# Substitutions in a minibinder against NADH-quinone oxidoreductase subunit F

The binder covered an exposed strand edge on bacterial NADH-quinone oxidoreductase subunit F, together with the neighbouring loops and two flanking helices. One helix offered largely nonpolar side chains, while the other mixed nonpolar residues with arginines.

Target sequence: MGTPFKDLREMAGGVSNGRKLKAVIPGGSSVPVLPGDIMMDCTMDYDSIAKAGSMLGSGAVIVMDETTDMVLTLRRIARFYFSESCGQCTPCREGTGWLYRMLNRIIDGQGLPEDITRLEEVSHKIEGRTICALGDAAAMPVWSFIKHYRHEFEYYVEHKRSIIENAA

Starting binder, 71 residues: SKDGLFVKFDAYTEDGTRMEMFPYMPRGPGRTVEEMKQELDEQEKEFLPFLSEESQKKVREAFAALKKQVD

The two are predicted to dock like this:
Amino acid sequence: MGTPFKDLREMAGGVSNGRKLKAVIPGGSSVPVLPGDIMMDCTMDYDSIAKAGSMLGSGAVIVMDETTDMVLTLRRIARFYFSESCGQCTPCREGTGWLYRMLNRIIDGQGLPEDITRLEEVSHKIEGRTICALGDAAAMPVWSFIKHYRHEFEYYVEHKRSIIENAA
Amino acid sequence: SKDGLFVKFDAYTEDGTRMEMFPYMPRGPGRTVEEMKQELDEQEKEFLPFLSEESQKKVREAFAALKKQVD
């Protein structure tokens, strides 16, 4: 049984600015994100993280606090996987590009409510349809960010700005 | 720490999003120094690509220090 996540965060210097925990990616940018309250009940082992809906992956823990814009963060992740697509299979190359461009539309204030659902649907269609693991790595952040933080995407569509006041 | 290697750092993406990052490397049975260094290299690759140049420098320095502790 692995170390409780709350103990790990405390050992890492946990109370670093008094800000509230929002989200955790427990296994690097290629695995699903978890809400902070769910993650606080996890131990750092495969079974606990899998039951919560993510993967332990490499063990590279990324923690986001209440100041994080989840849509901008997802766009940056999507940009990386689009740039890393080798182009050997069409679903991966085309799909990663589409995900990135749609996120740009939403952030730029040109998104529609149905675009959020389409992002989620396309990410599930990319997952498991590529020759290499890159497609899965690109897809899992997209649907997990939408699953847990859909309100932030909806805010962008409705208000054409981040729900986070100081987002870049 | 004696239970594993822990260091936390604040990092920023290229577009200014702030993240807290820390490698998780529990000591497990049968892990060699070489295997631990390889795992640190893999984690570093997961952290770097989205970060600003300034944050990348901090991350690289932190991982270099962690690898020295494994030795």

All structures and binding outcomes here were predicted from modelled complexes, and none was measured. Each variant carried substitutions in the binder and was compared with the incumbent, the best design up to that point.

## 1. Asp15Gly and Met21Val

When Asp15Gly and Met21Val were introduced, predicted binding weakened. The binder's loop residue Asp15 had grazed target Leu72, Arg75 and Arg76, and Met21, on its second strand, had grazed target Val61. The variant could not be placed reliably on the target, and such faint contacts did not explain the loss. The starting design remained the incumbent.

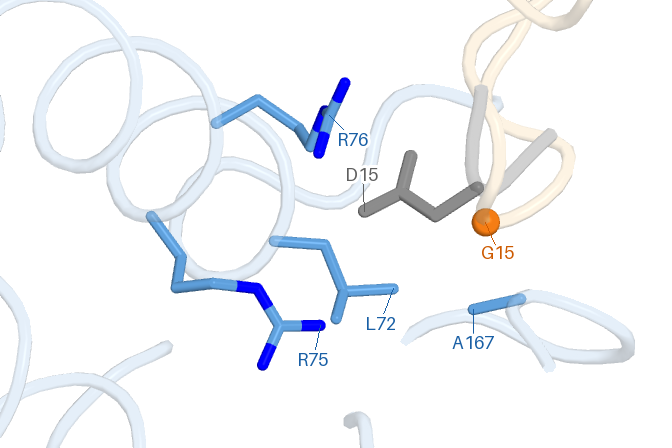
Asp15Gly near target Leu72, Arg75 and Arg76, with the old side chain gray, the new one orange and target residues blue. Here and below, any dashes link polar atoms that lie close in one sampled model; the text goes by what most predictions agree on, which may be fewer bonds.

## 2. Phe47Tyr

The predicted outcome of Phe47Tyr was no real change in binding. In this binder loop, either ring lay against target Ala60, Val61 and Ile62. Tyrosine added a hydrogen bond to the Val61 backbone, perhaps only repaying the cost of taking its hydroxyl out of water. It was not kept.

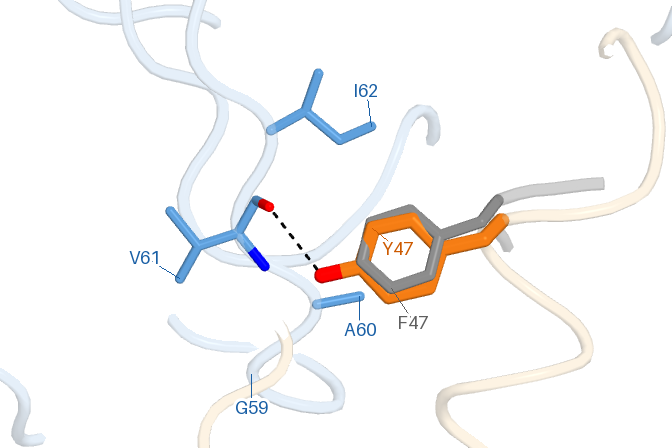
Phe47Tyr beside target Ala60, Val61 and Ile62.

## 3. Phe6Met, Asp15Glu and Gln43Asn

After Phe6Met, Asp15Glu and Gln43Asn, the binder was predicted to hold on about as tightly as the incumbent. Position 6, on the first strand, lost its contact with target Met11, while the longer Glu15 reached target Arg76. On the first helix, Asn43 hydrogen-bonded to the backbone of target Ala60, whereas glutamine had reached that of Ser58. Gains and losses may have cancelled, and none of the three was retained.

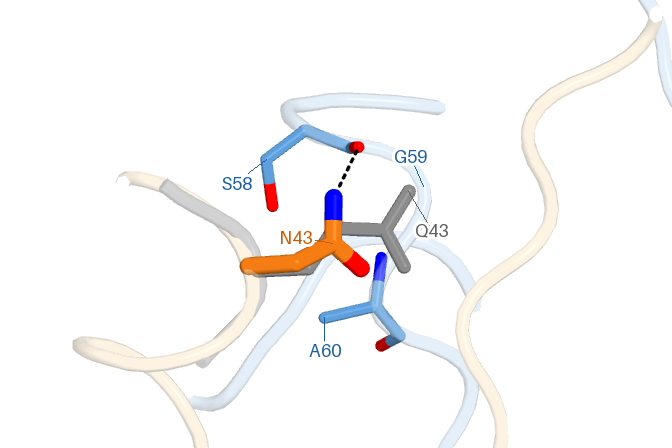
Gln43Asn beside target Ser58, Gly59 and Ala60.

## 4. Glu20Lys and Phe47Trp

With Glu20Lys and Phe47Trp introduced, predicted binding weakened sharply. Glu20, on the binder's second strand, had paired backbones with target Val63 and formed a salt bridge with target Arg9. The variant had no dependable docked arrangement. Charge reversal near Arg9 or the bulk of tryptophan against the target strand could have been responsible, and both were discarded.

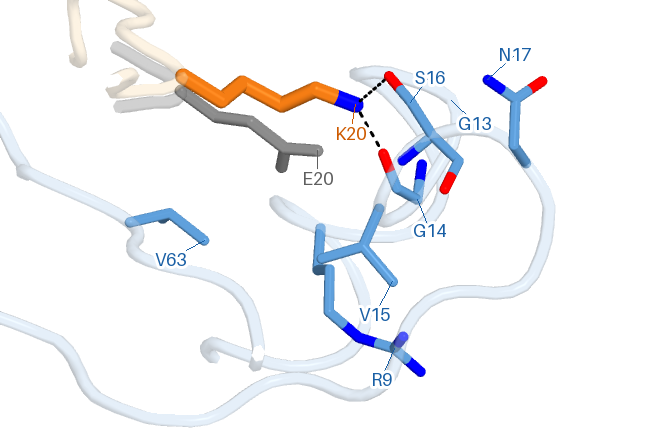
Glu20Lys with target Arg9, Ser16 and Val63.

## 5. Asp15Trp, Phe47Ile and Phe50Asp

The outcome of Asp15Trp, Phe47Ile and Phe50Asp was a large predicted loss of binding. No trustworthy complex emerged, and the set was dropped. The binder's loop residue Phe50 had rested against target Ser29, Arg76 and Ile77. Putting a carboxylate in this partly nonpolar site was a plausible cost, though inseparable from the other two changes.

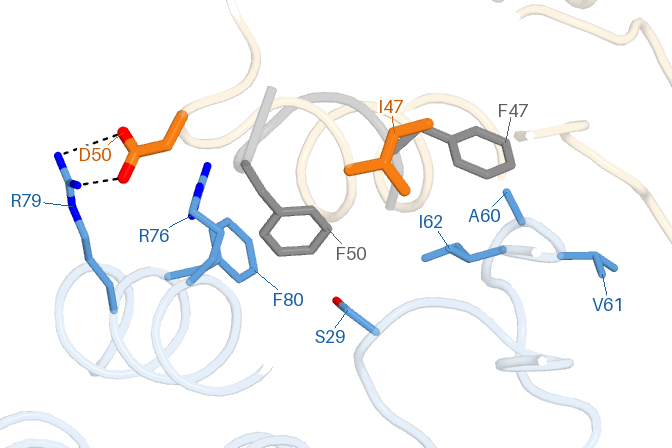
Phe50Asp and Phe47Ile with target Ser29, Val61, Ile62, Arg76 and Phe80.

## 6. Asp15Glu and Pro26Asp

After Asp15Glu and Pro26Asp, the modelled grip on the target was about as tight as the incumbent's. Glu15 formed a salt bridge with target Arg79, while binder position 26 had no lasting contact with either side chain. Water competes for exposed ion pairs, which may explain why the bridge brought no evident benefit. The pair was set aside.

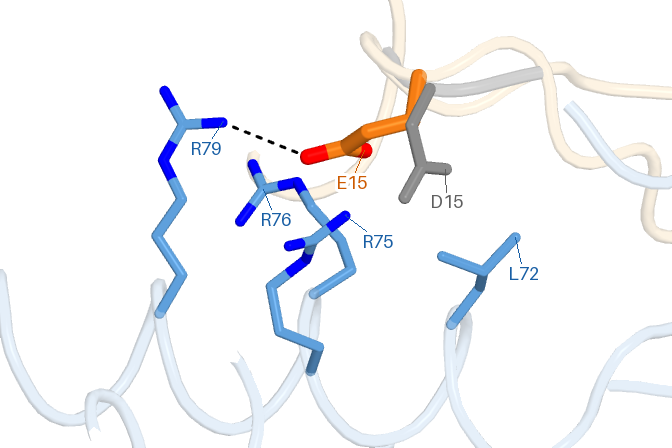
Asp15Glu near target Arg75, Arg76 and Arg79.

## 7. Glu14Gly

When Glu14Gly was introduced, predicted binding stayed about the same. The binder's loop glutamate had bridged target Arg76 and Arg79, whereas glycine only brushed Arg76. Those salt bridges apparently contributed little net stability in this design. The incumbent stood.

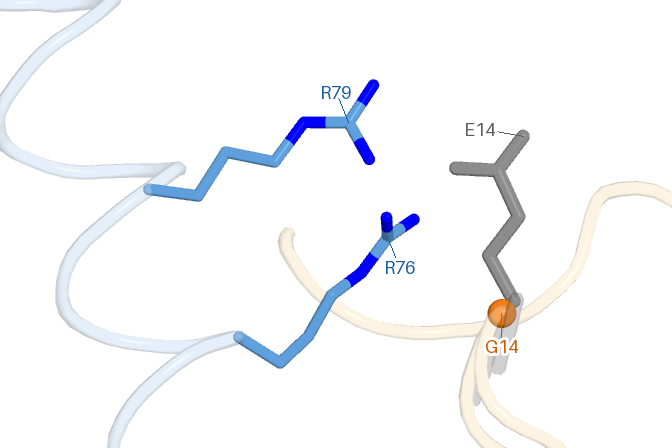
Glu14Gly opposite target Arg76 and Arg79.

## 8. Gly4Leu and Pro23Ser

The outcome of Gly4Leu and Pro23Ser was a predicted gain in binding. Leu4 gave the binder's first strand a nonpolar contact with target Met11 that glycine had lacked. Ser23, like the proline, only skimmed target Gly59, and elsewhere binder Glu46 gained backbone hydrogen bonds with target Ser29. Added nonpolar burial or a strand relieved of proline could have helped. This variant became the incumbent.

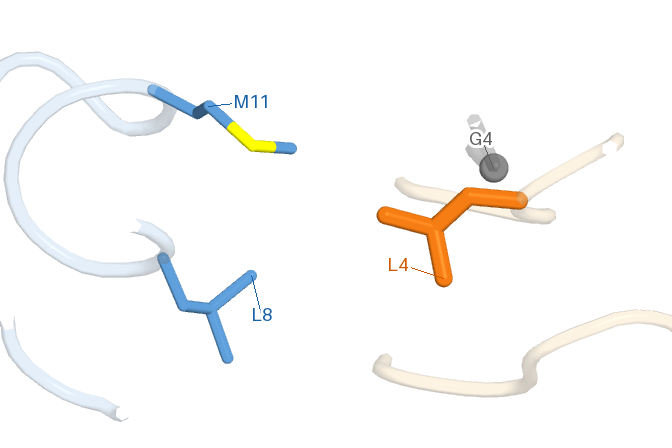
Gly4Leu beside target Leu8 and Met11.

## 9. Glu20Thr

After Glu20Thr, the binder was expected to hold the target about as tightly as the incumbent did. Both residues made the backbone hydrogen bond to target Val63. Threonine suits strands, and the result suggested that this pairing did not need an acidic side chain. Glu20 was left in place.

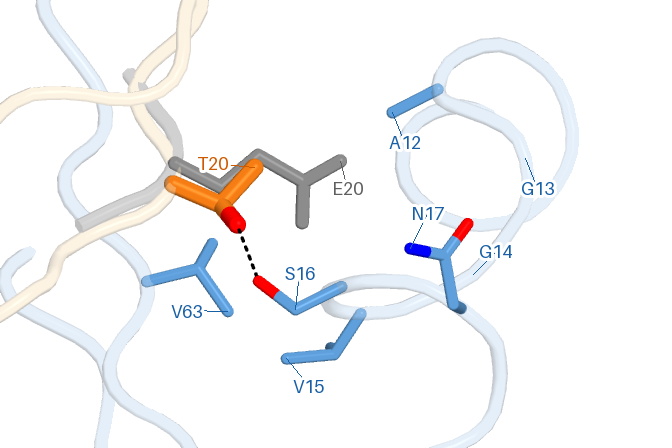
Glu20Thr with target Val15, Ser16 and Val63.

## 10. Glu14Asp and Phe47Ser

Introducing Glu14Asp and Phe47Ser improved predicted binding. Asp14 bridged both target Arg76 and Arg79, where the incumbent's glutamate had reached only Arg79, and binder Thr13 and Asp15 also settled against Arg76. Ser47 exchanged the ring's contacts with target Ala60 and Ile62 for a hydrogen bond to the Ala60 backbone. The shorter side chains may have allowed a closer fit, though neither could be credited alone. Both were carried forward.

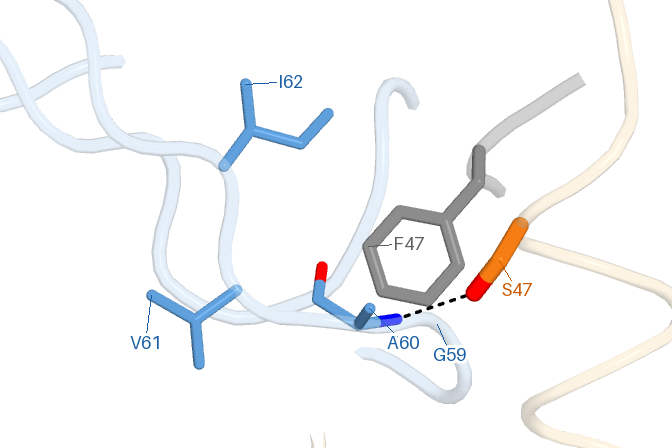
Phe47Ser beside target Ala60, Val61 and Ile62.

## 11. Glu20Gln and Glu42Pro

The computed outcome of Glu20Gln and Glu42Pro was a loss of binding. Gln20 preserved the backbone pairing with target Val63. Pro42 pressed closer to target Ser58, but binder Ser47 and Met21 lost their contacts with target Ala60. Because threonine had been tolerated at position 20, proline disturbing the binder's first helix seemed the likelier cause. Neither was kept.

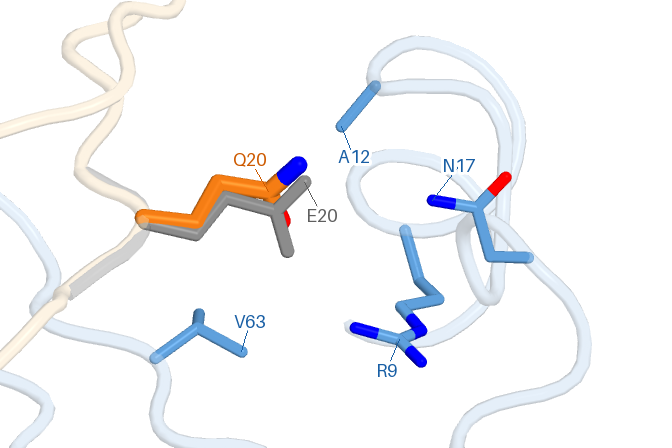
Glu20Gln with target Arg9, Ala12 and Val63.

## 12. Phe22Trp and Leu48Val

After Phe22Trp and Leu48Val, the binder was predicted to hold on more tightly than the incumbent. On the second strand, Phe22 had touched target Phe5, Leu8, Val61 and Val63. Trp22 gave up side-chain contact with Val61 but kept the backbone bond to it and also reached Arg9 and Ala12. Binder position 48 stayed off the target, so fuller filling of the space between target helix and strand was the probable, though unisolated, explanation. The pair entered the incumbent.

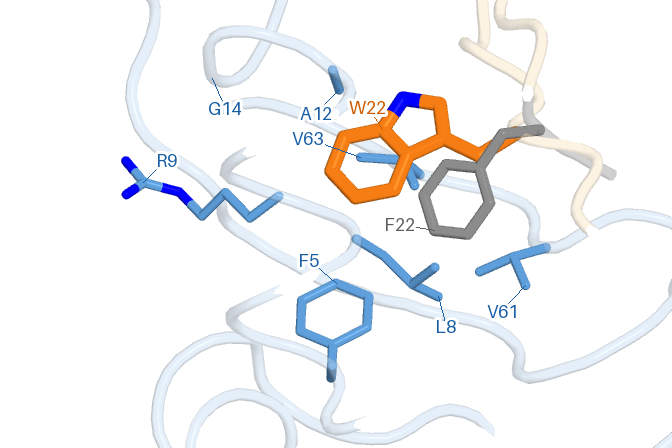
Phe22Trp among target Phe5, Leu8, Arg9, Ala12, Val61 and Val63.

## 13. Met19Trp and Glu20Tyr

With Met19Trp and Glu20Tyr introduced, predicted binding held roughly steady. Trp19 extended the methionine's contact with target Ile62 to Thr73 and Ile77, and Tyr20 added target Val15 and Asp65. However, binder Lys8 lost hydrogen bonds to target Gly14 and Ser16, and binder Arg18 lost its salt bridge with Asp65. These losses may have offset the extra bulk, which was not retained.

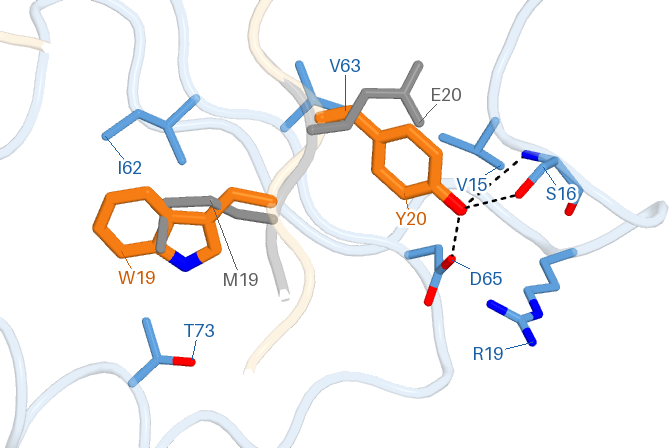
Glu20Tyr and Met19Trp with target Val15, Ser16, Ile62, Asp65 and Thr73.

## 14. Phe9Ser

The outcome of Phe9Ser was a gain in predicted binding. Neither side chain at this first-strand position made steady contact with the target. Binder Leu4 shifted from target Met11 to Leu8, hinting at a repositioned strand, but the contacts did not account for the improvement. Ser9 was carried forward.

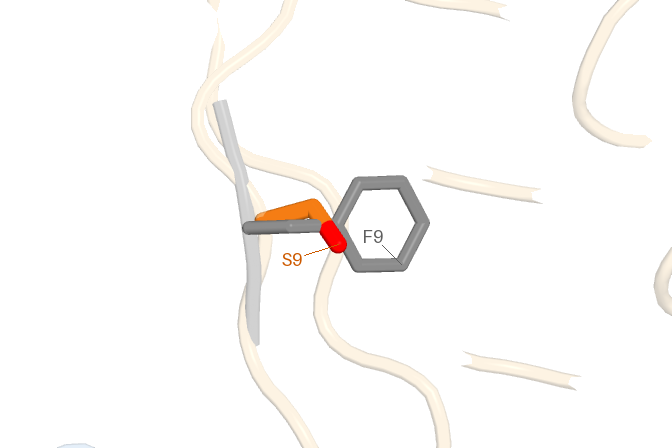
Phe9Ser, with no target residue close enough to be drawn.

## 15. Arg18His and Glu39Gln

After Arg18His and Glu39Gln, the predicted hold on the target roughly matched the incumbent's. Arg18, on the binder's second strand, had formed a salt bridge with target Asp65 while lying near the like-charged target Arg19. Histidine only grazed them, perhaps removing attraction and repulsion in equal measure. Binder position 39 stayed clear of the target, and the variant was not adopted.

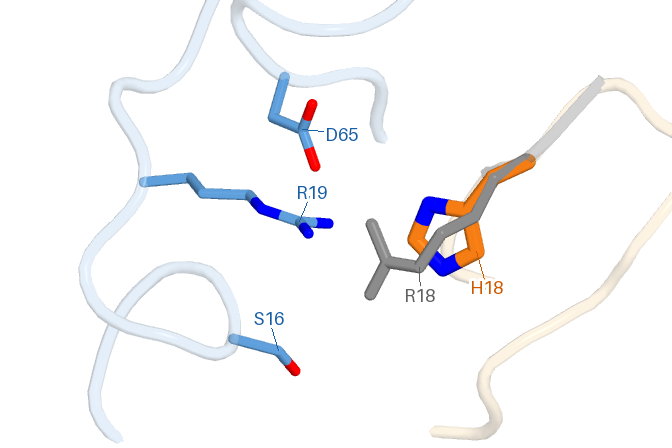
Arg18His near target Ser16, Arg19 and Asp65.

## 16. Phe6Val, Arg18His and Glu44Ala

When Phe6Val, Arg18His and Glu44Ala were introduced, predicted binding improved. Val6 kept the phenylalanine's contacts with target Leu8, Met11 and Ala12, while binder Leu4 moved onto target Asp7 and Met11, and binder Trp22 gained target Val15. His18 again shed arginine's charged interactions, and Ala44 made no lasting target contact. Valine favors strands and alanine favors helices, so either might have steadied the binder. All three joined the incumbent.

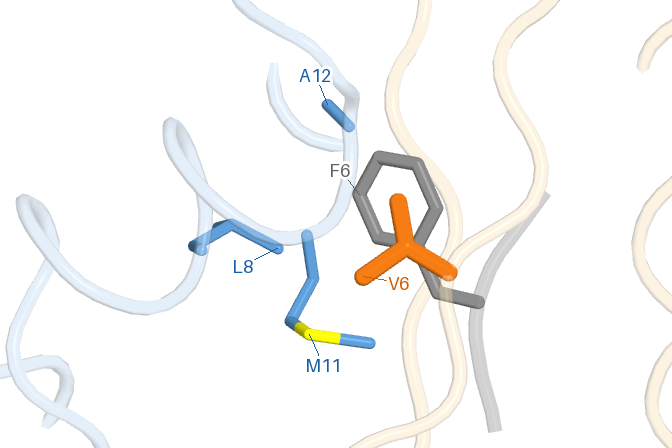
Phe6Val against target Leu8, Met11 and Ala12.

## 17. Trp22Ile and Asp71Asn

The predicted outcome of Trp22Ile and Asp71Asn was a loss of binding. Ile22 kept the backbone bond to target Val61 and still touched Ala12 and Val63, but no longer reached Phe5, Leu8, Arg9 or Val15. The binder's terminal residue 71 lay off the interface, so an underfilled site at position 22 was the likely cause. Both were rejected.

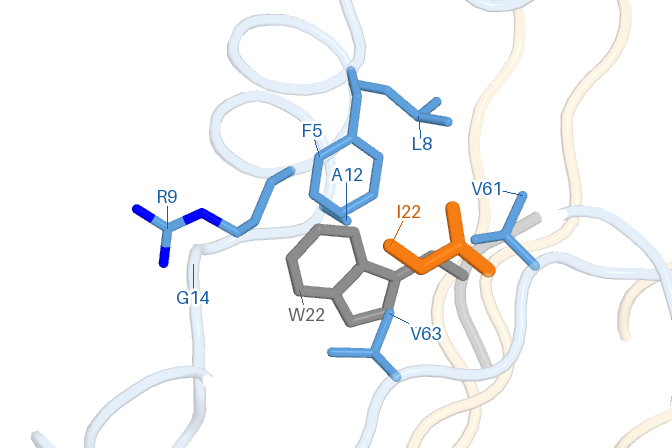
Trp22Ile among target Phe5, Leu8, Arg9, Ala12 and Val63.

## 18. Asp14Ser and Glu20Lys

After Asp14Ser and Glu20Lys, the binder was predicted to hold on far more loosely than the incumbent. Asp14 had bridged target Arg76 and Arg79, and Glu20 had hydrogen-bonded to target Ser16 and Val63. The variant found no reliable placement and was discarded. Glycine had earlier been tolerated at position 14, whereas both Lys20 variants fared badly, so suspicion fell on lysine, although it was never tested alone.

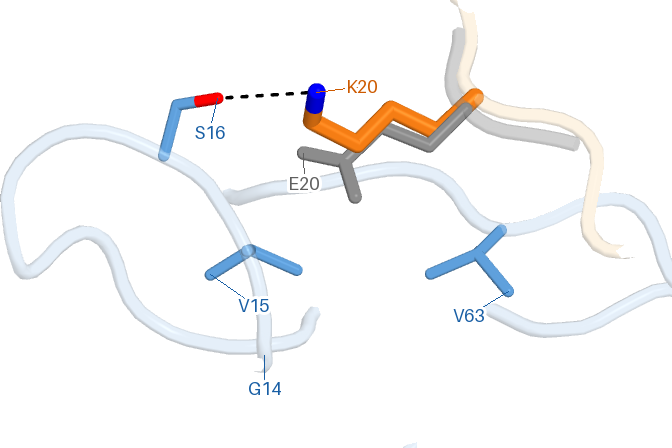
Glu20Lys with target Val15, Ser16 and Val63.

## 19. Leu4Val and Phe50Tyr

Introducing Leu4Val and Phe50Tyr left predicted binding about the same. Val4 still met target Thr3 and Met11, trading Asp7 for Leu8. Tyr50 kept target Ile77 and exchanged Ser29 and Arg76 for Phe80. These conservative changes appeared to redistribute contact without adding much, and neither was retained.

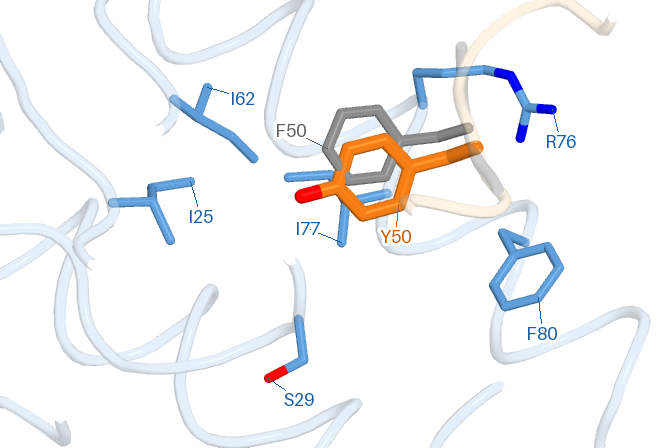
Phe50Tyr among target Ser29, Arg76, Ile77 and Phe80.

## The resulting design

The best design was variant 16, which had a confidently modelled interface and was predicted to bind far better than the start. It carried Gly4Leu, Phe6Val, Phe9Ser, Glu14Asp, Arg18His, Phe22Trp, Pro23Ser, Glu44Ala, Phe47Ser and Leu48Val.

Final sequence: SKDLLVVKSDAYTDDGTHMEMWSYMPRGPGRTVEEMKQELDEQAKESVPFLSEESQKKVREAFAALKKQVD

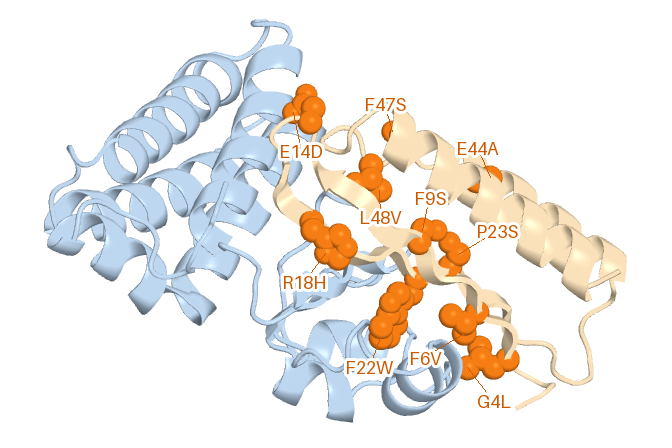
The whole final complex, with the target pale blue, the binder pale orange and side chains that differ from the start as orange spheres.

## What this target wants

The predictions favored a binder strand paired through positions 20 and 22 with the backbone of target Val63 and Val61. Position 22 did best with a large aromatic reaching target Phe5, Leu8 and Ala12. Aliphatic side chains at binder positions 4 and 6 suited the patch around target Met11, and an aromatic at 50 suited target Ile77.

In the favored designs, binder Asp14 faced target Arg76 and Arg79, and a small polar residue sufficed at 47. Extra salt bridges or bulk did not reliably help, whereas serine at the noncontacting position 9 did. Binder position 20 accepted glutamate, threonine or tyrosine. On the evidence of combined substitutions only, the predictions argued against lysine at 20, a smaller aliphatic residue at 22, proline at 42 and aspartate at 50.